A binder for the DUF2158 domain-containing protein from Hyphomicrobiales faced a chemically mixed site. Tryptophan, proline and methionine offered greasy surfaces, but they lay among charged side chains and backbone groups that are costly to strip of water without supplying a new partner. An 89-residue helical minibinder was edited against this site, and each design was compared with the best so far, called the baseline. All structures and binding effects described here were computed, not measured in a laboratory.

Target sequence: MTYRTGDHVKHIPSGEEWVVAWCDGDDLAWCGWPDGMARTSDCRLVKRASDDEHMRAVFEVSKSDGPRGAKVRRMYPEVAARAAKEGE

Starting binder: MKEIIEKLYEEVKEAAKKGPKAAKKVLKKYDKKYPDSKDIKNVIVAFFNAVFVKRSKNAEEKLKDYVADLNLSPELKKFVLDLAKRLLQ

Co-folded model of the target and the binder:
């Protein structure tokens, strides 16, 4: 039902497989081009991220520029703070 | 810069009549044509979302929020948002 950062999903309308960057219930973003949104109801789960894969993906996405990174930083502020500190 | 953005808008608008895949191809073309332009990359994101979130109940509000997160000057944000809103129609 709800996806999380690092999950692999198939976006049915495009036929593409994506790695989820964030999911807030109704919408998700992915780690591919371009930095955009899609509806969660248009996707299916391909592979659930482990807890370690999830946290690594959150850490990496939180460092990216643009709306995808901004959203992840808002959703995971403690991880974002750690990522900012390590980039110093 | 505005001239390039207007041309991109016109091409995306025309391509979107054929479908969202055609619009995406135009966006990829411009991404490759201007690989070093952060402004063009942000415009591509705005126009992509406009094409793909239309028909959503809150499409205009979602688009406005997404554009607000883009790394563009305030002047360019306003210009790009106005064009992107036209793509929702």
């Amino acid at each position: 039902m709800t996806y999380r950062t690092g999950d692999h999903v198939k976006h049915i309308p495009s036929g593409e497989e994506w790695v989820v960057a964030w999911c807030d219930g109704d919408d998700l973003a992915w780690c591919g081009w371009p930095d955009g949104m899609a509806r969660t109801s248009d996707c299916r789960l391909v592979k659930r991220a482990s807890d370690d894969e999830h946290m690594r993906a959150v850490f990496e996405v939180s460092k990216s520029d643009g709306p995808r990174g901004a959203k992840v930083r808002r959703m995971y502020p403690e991880v974002a703070a750690r990522a900012a500190k390590e980039g110093e | 810069m505005k001239e390039i953005i207007e041309k991109l808008y016109e091409e995306v608008k025309e391509a979107a009549k054929k479908g969202p895949k055609a619009a995406k191809k135009v966006l990829k073309k411009y991404d490759k044509k201007y690989p070093d332009s952060k402004d063009i990359k942000n415009v591509i994101v705005a126009f992509f979302n406009a094409v793909f979130v239309k028909r959503s109940k809150n499409a205009e509000e979602k688009l406005k929020d997404y554009v607000a997160d883009l790394n563009l000057s305030p002047e360019l944000k306003k210009f790009v948002l106005d064009l992107a809103k036209r793509l929702l129609q």

## Design 1: L27E/L70I

Binder L27, in helix 2, lay against target W33, while the loop residue L70 touched target P67. Changing both was predicted to destabilize the complex. No reliable pose emerged. A carboxylate may have suited the tryptophan face poorly, although the reshaped side chain at 70 could also have been responsible.

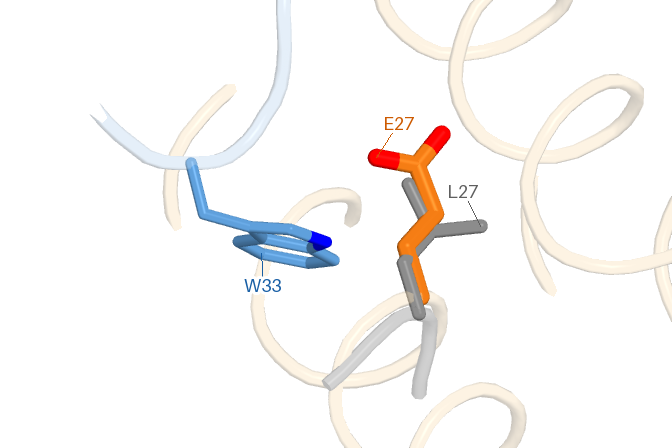
L27E beside target W33, with the old side chain in gray, the new one in orange and the target in blue. Here and below, any dashes link polar atoms that lie close in one sampled model; the description keeps to bonds found in a majority of the models.

## Design 2: N49R

In helix 3, binder N49 hydrogen-bonded to the backbone of target M37. Arginine here gave a poorer predicted binder, with no dependable placement. It can donate hydrogen bonds, but was probably too long for a partner so close.

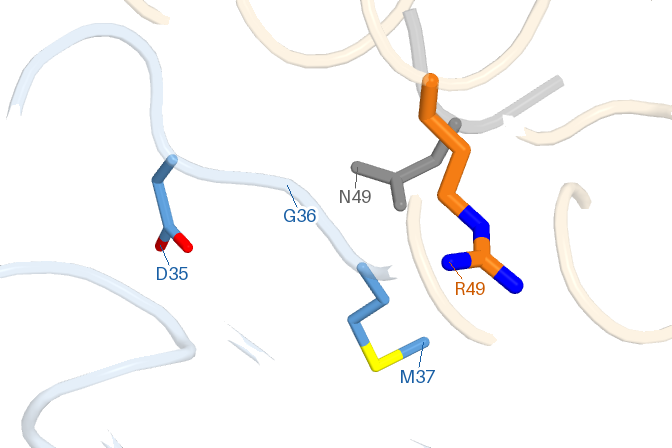
N49R with target D35, G36 and M37.

## Design 3: V45L

Binder V45, also in helix 3, rested on target D35. Leucine was predicted to destabilize the complex, and its contacts could not be established. Moving the branch point outward may have crowded the target loop.

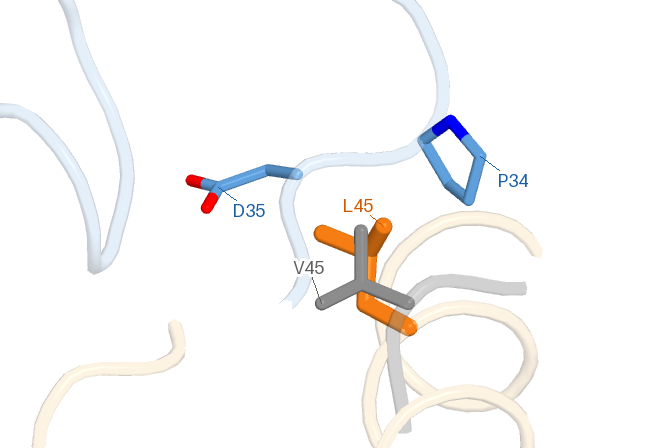
V45L near target P34 and D35.

## Design 4: N49I

This edit replaced the binder amide that bonded to the target's M37 backbone with a hydrocarbon. The design was a poorer predicted binder and had no trustworthy pose. Isoleucine plausibly covered a polar backbone group without satisfying it.

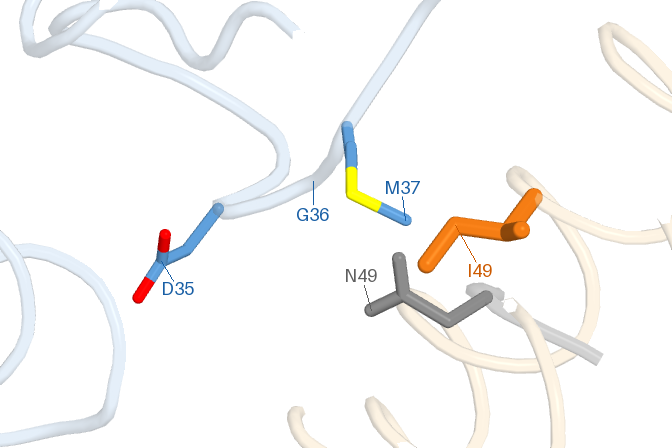
N49I with target D35, G36 and M37.

## Design 5: I44F/K62V

Binder I44, in helix 3, contacted target W33, and K62, in helix 4, formed a salt bridge with target D27. Together the edits were predicted to destabilize the complex. The geometry remained uncertain, leaving both added bulk and lost charge as possible causes.

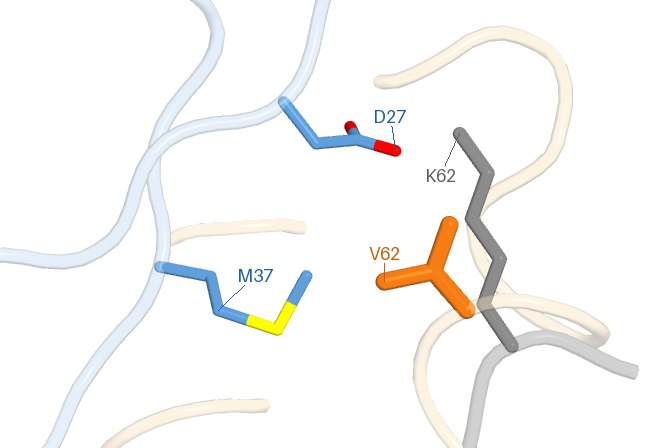
K62V near target D27 and M37.

## Design 6: K24A

From helix 2, binder K24 paired with target E16 and leaned on target W33. Trimming it to alanine produced a poorer predicted binder that could not be positioned reliably. Lysine probably served through both its charge and its aliphatic stem.

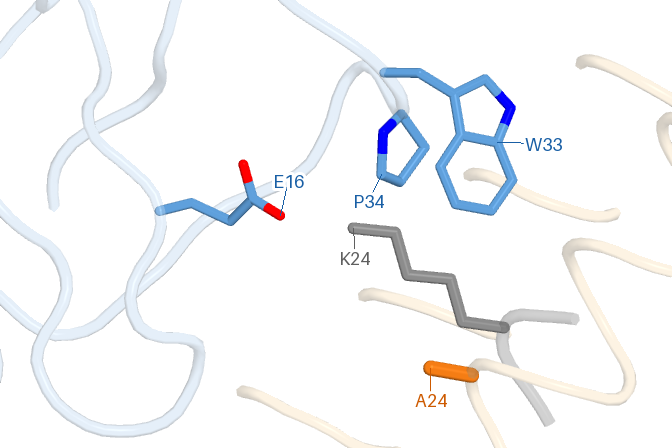
K24A with target E16, W33 and P34.

## Design 7: F48K/Y66E

Binder F48, in helix 3, covered target W30, P34 and G36. Y66, in helix 4, hydrogen-bonded to target D35 and also touched G36, M37 and P67. Exchanging both rings for charged side chains was predicted to destabilize the complex. No credible pose remained; packing was presumably lost, and the glutamate may have been repelled by D35.

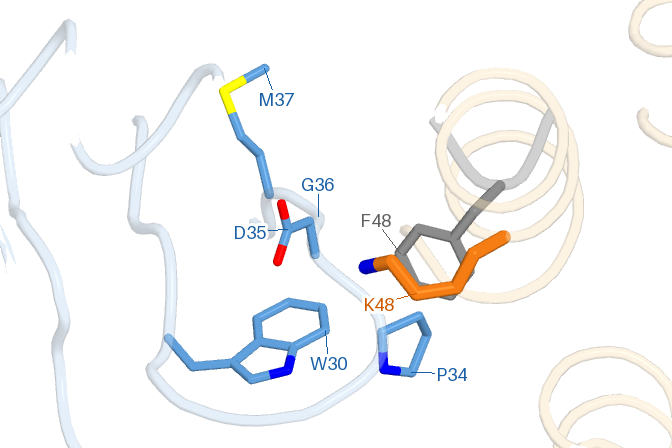
F48K with target W30 and P34 through M37.

## Design 8: V45I/F48W

Binder V45 sat on target D35, and F48 on target W30, P34 and G36. Enlarging both was predicted to stabilize the complex, and this design became the baseline. Both kept their partners, and W48 added a hydrogen bond to the target's M37 backbone, although binder L27 left target W33. The indole NH may have helped, as may isoleucine, which unlike leucine preserves valine's branching near the backbone.

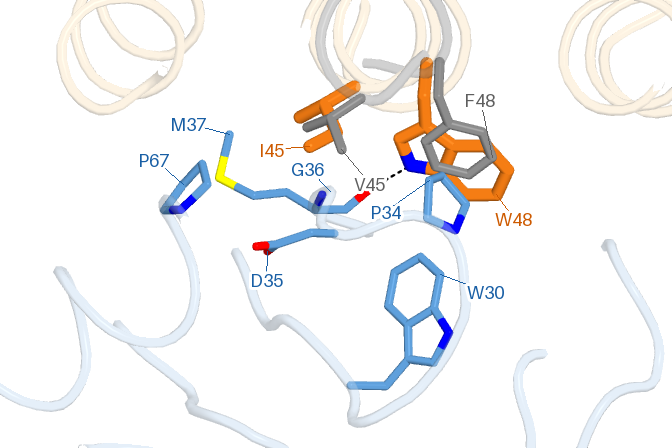
V45I/F48W with target W30, P34 through M37, and P67.

## Design 9: W48Q/N49H

Binder W48 and N49 both hydrogen-bonded to the backbone of target M37, with W48 also covering W30, P34 and G36. The double edit yielded a better predicted binder and was carried forward. Q48 kept the hydrogen bond but left W30, while H49 simply packed against M37. Binder P20 reached target P13, and K24 and I44 gained contacts at target W33 and P34, respectively. Meanwhile, binder Y66 lost some packing and D69 lost its salt bridge to target R74. A large ring at 48 was apparently dispensable, though neither edit was tested alone.

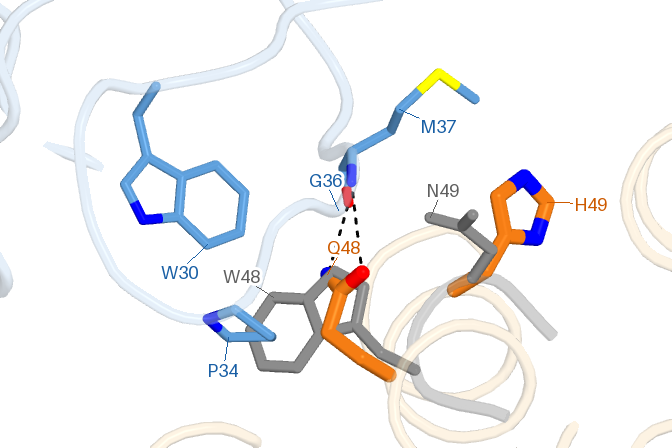
W48Q/N49H with target W30, P34, G36 and M37.

## Design 10: Q48M/R55K

Binder Q48 touched target P34 and G36 and bonded to the M37 backbone. The loop residue R55 paired with target D42 but lay near the like-charged target R39. These edits were predicted to destabilize the complex severely, and no convincing pose was found. Methionine resembles glutamine in length but lacks its amide, a likely liability that could not be separated from the change at 55.

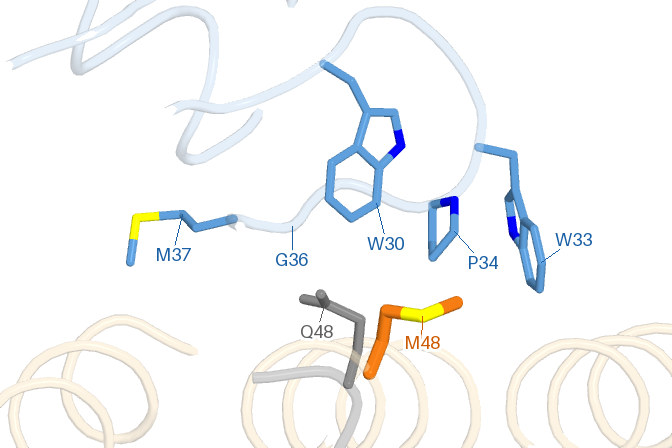
Q48M with target W30, W33, P34, G36 and M37.

## Design 11: H49S

Binder H49 lay against target M37 without a hydrogen bond. Serine made a far better predicted binder, which became the baseline. S49 restored the bond to the M37 backbone while still packing there. Binder I45 reached target P67, Q48 reached target W30, and V53 shifted from target R39 to M37; binder R55 no longer sat near R39. A small polar group probably let the helix settle closer, consistent with the earlier results for arginine and isoleucine.

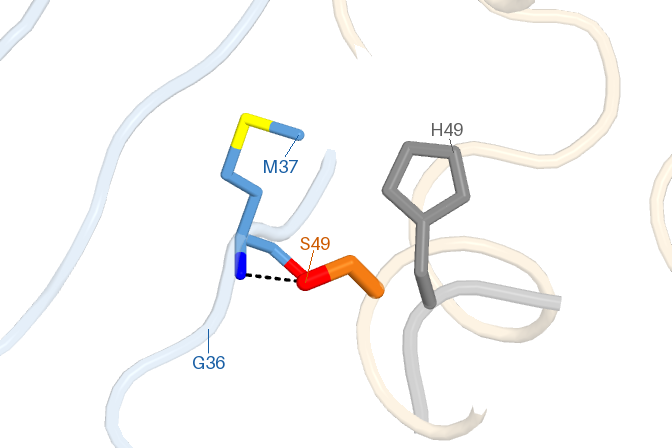
H49S beside target G36 and M37.

## Design 12: F52Y

Binder F52, in helix 3, nestled among target H11, W18, W30 and A38, and its backbone bonded to that of target R39. Tyrosine was probably a poorer predicted binder. The ring kept its neighbours, but the backbone bond disappeared, perhaps because the extra hydroxyl displaced the residue.

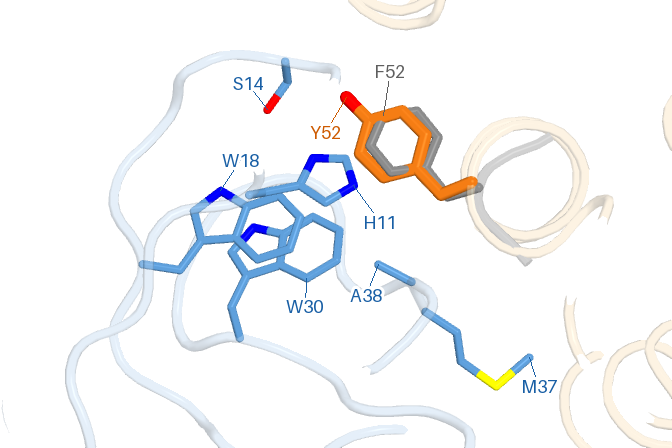
F52Y among target H11, W18, W30 and A38.

## Design 13: I40L

Binder I40, in helix 3, had no persistent contact with the target. Leucine was predicted to stabilize the complex and was retained. It made no lasting contact either, so the interface did not explain the gain; leucine's greater helix propensity was one possibility.

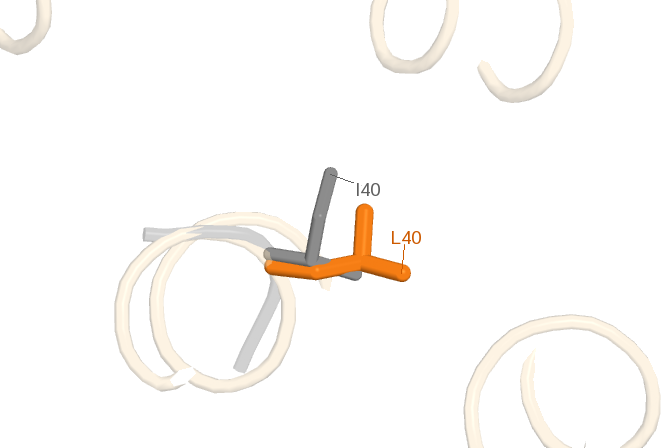
I40L, with no target residue close enough to be drawn.

## Design 14: L70M

The binder's loop residue L70 rested on target P67. With methionine the design was a better predicted binder, and it became the baseline. M70 kept that contact, while binder K24 and K28 moved from target W33 to P34, with K24 bonding to its backbone. The flexible side chain may have allowed a small adjustment of the whole binder.

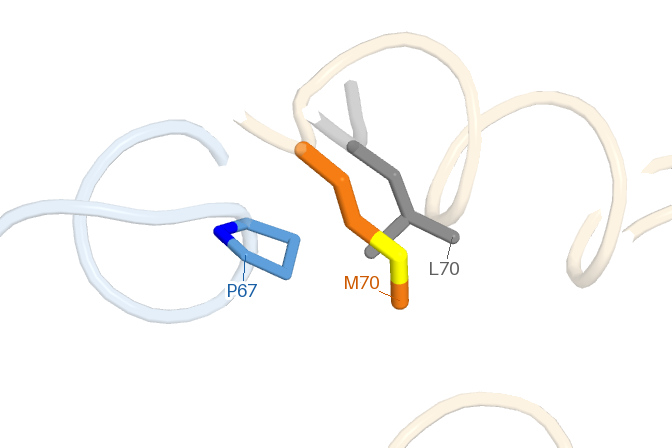
L70M against target P67.

## Design 15: F52H

Binder F52 occupied the patch formed by target H11, W18, W30 and A38. Histidine left predicted binding essentially unchanged, and the baseline stood. The smaller ring lost W18, and binder K24 lost its bond to target P34, but binder P20 gained target S14. These changes may have offset one another.

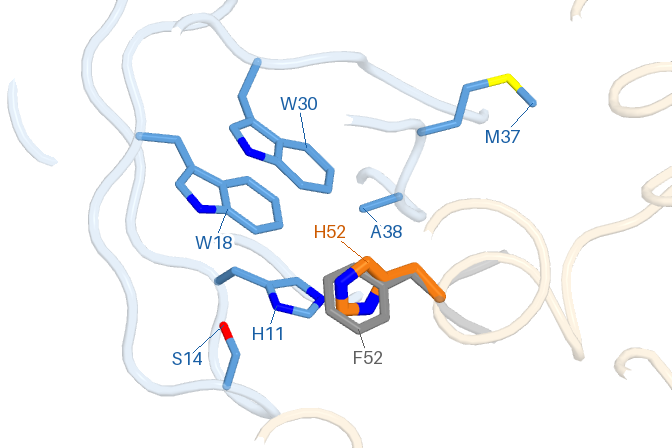
F52H among target H11, W18, W30 and A38.

## Design 16: K62L/Y66F

By this stage binder K62 formed salt bridges with target D24 and D27, while Y66 hydrogen-bonded to target W22 and packed against W22, M37, P67 and R68. Removing both polar groups was predicted to destabilize the complex greatly. L62 merely touched D27 and M37, F66 lay on G36, M37 and P67, and binder K24 and K28 lost target P34. Nonpolar packing seemingly could not replace the polar interactions, though each edit's share was unknown.

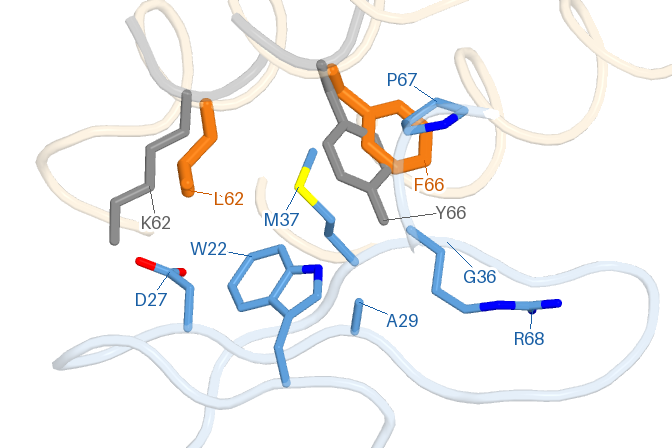
K62L/Y66F with target W22, D27, M37, P67 and R68.

## Design 17: K21L

Binder K21, in helix 2, only grazed target P13 and S14. Leucine was neither a better nor a poorer predicted binder and was not kept. It brushed target S14 and E16, suggesting a position too peripheral to matter much.

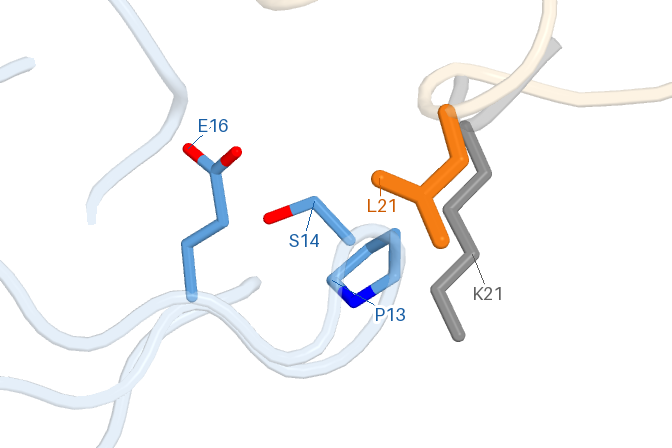
K21L near target P13, S14 and E16.

## Design 18: K24N/Q48Y

Binder K24 paired with target E16 and bonded to the P34 backbone, while Q48 touched target W30 and bonded to the backbone of P34 and D35. The combination was a poorer predicted binder. N24 scarcely reached its partners, Y48 packed on W30 and P34 without hydrogen bonds, and binder I44 left P34. New contacts from binder F52 to target S14 and from K62 to target M37 apparently did not offset the lost polar interactions.

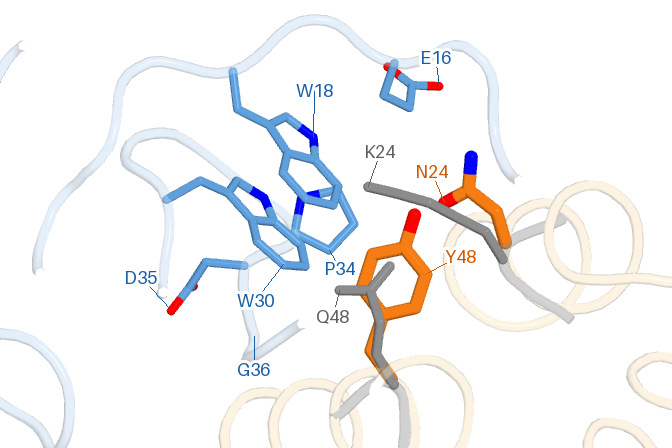
K24N/Q48Y with target E16, W30, P34 and D35.

## What the predictions favored

The best overall was design 14, carrying I40L/V45I/F48Q/N49S/L70M. It was a far better predicted binder than the start, with a confidently modelled interface.

Final binder: MKEIIEKLYEEVKEAAKKGPKAAKKVLKKYDKKYPDSKDLKNVIIAFQSAVFVKRSKNAEEKLKDYVADMNLSPELKKFVLDLAKRLLQ

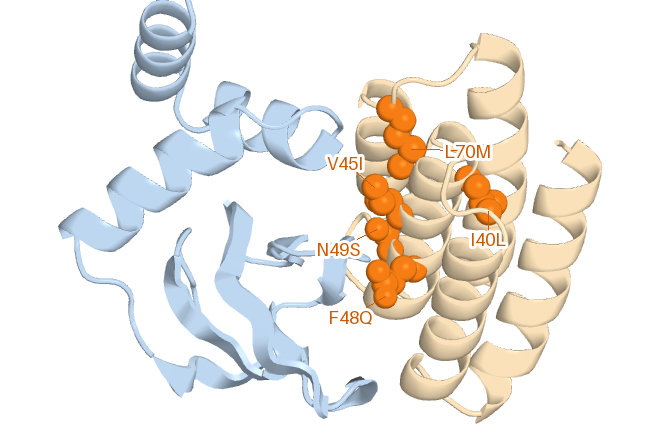
The final complex, with the target in pale blue, the binder in pale orange and side chains that differ from the start as orange spheres.

The predictions favored hydrogen bonds from binder helix 3 to the target backbone between P34 and M37, supplied by glutamine at 48 and, most clearly, a small serine at 49. Around these lay nonpolar packing: isoleucines at binder 44 and 45 against target W33, a compact ring at 52 against target H11, W18, W30 and A38, and methionine at 70 on target P67. Leucine at 40 was preferred without any steady contact. At the flanks, the favored design kept lysine at binder 24 for target E16, lysine at 62 for target D24 and D27, and tyrosine at 66 for target W22.

Single edits argued against long or purely nonpolar side chains at binder 49, leucine at 45, truncation at 24 and, tentatively, tyrosine at 52. Paired edits suggested, less directly, avoiding the loss of hydrogen bonding at 48 and 66 or of positive charge at 62.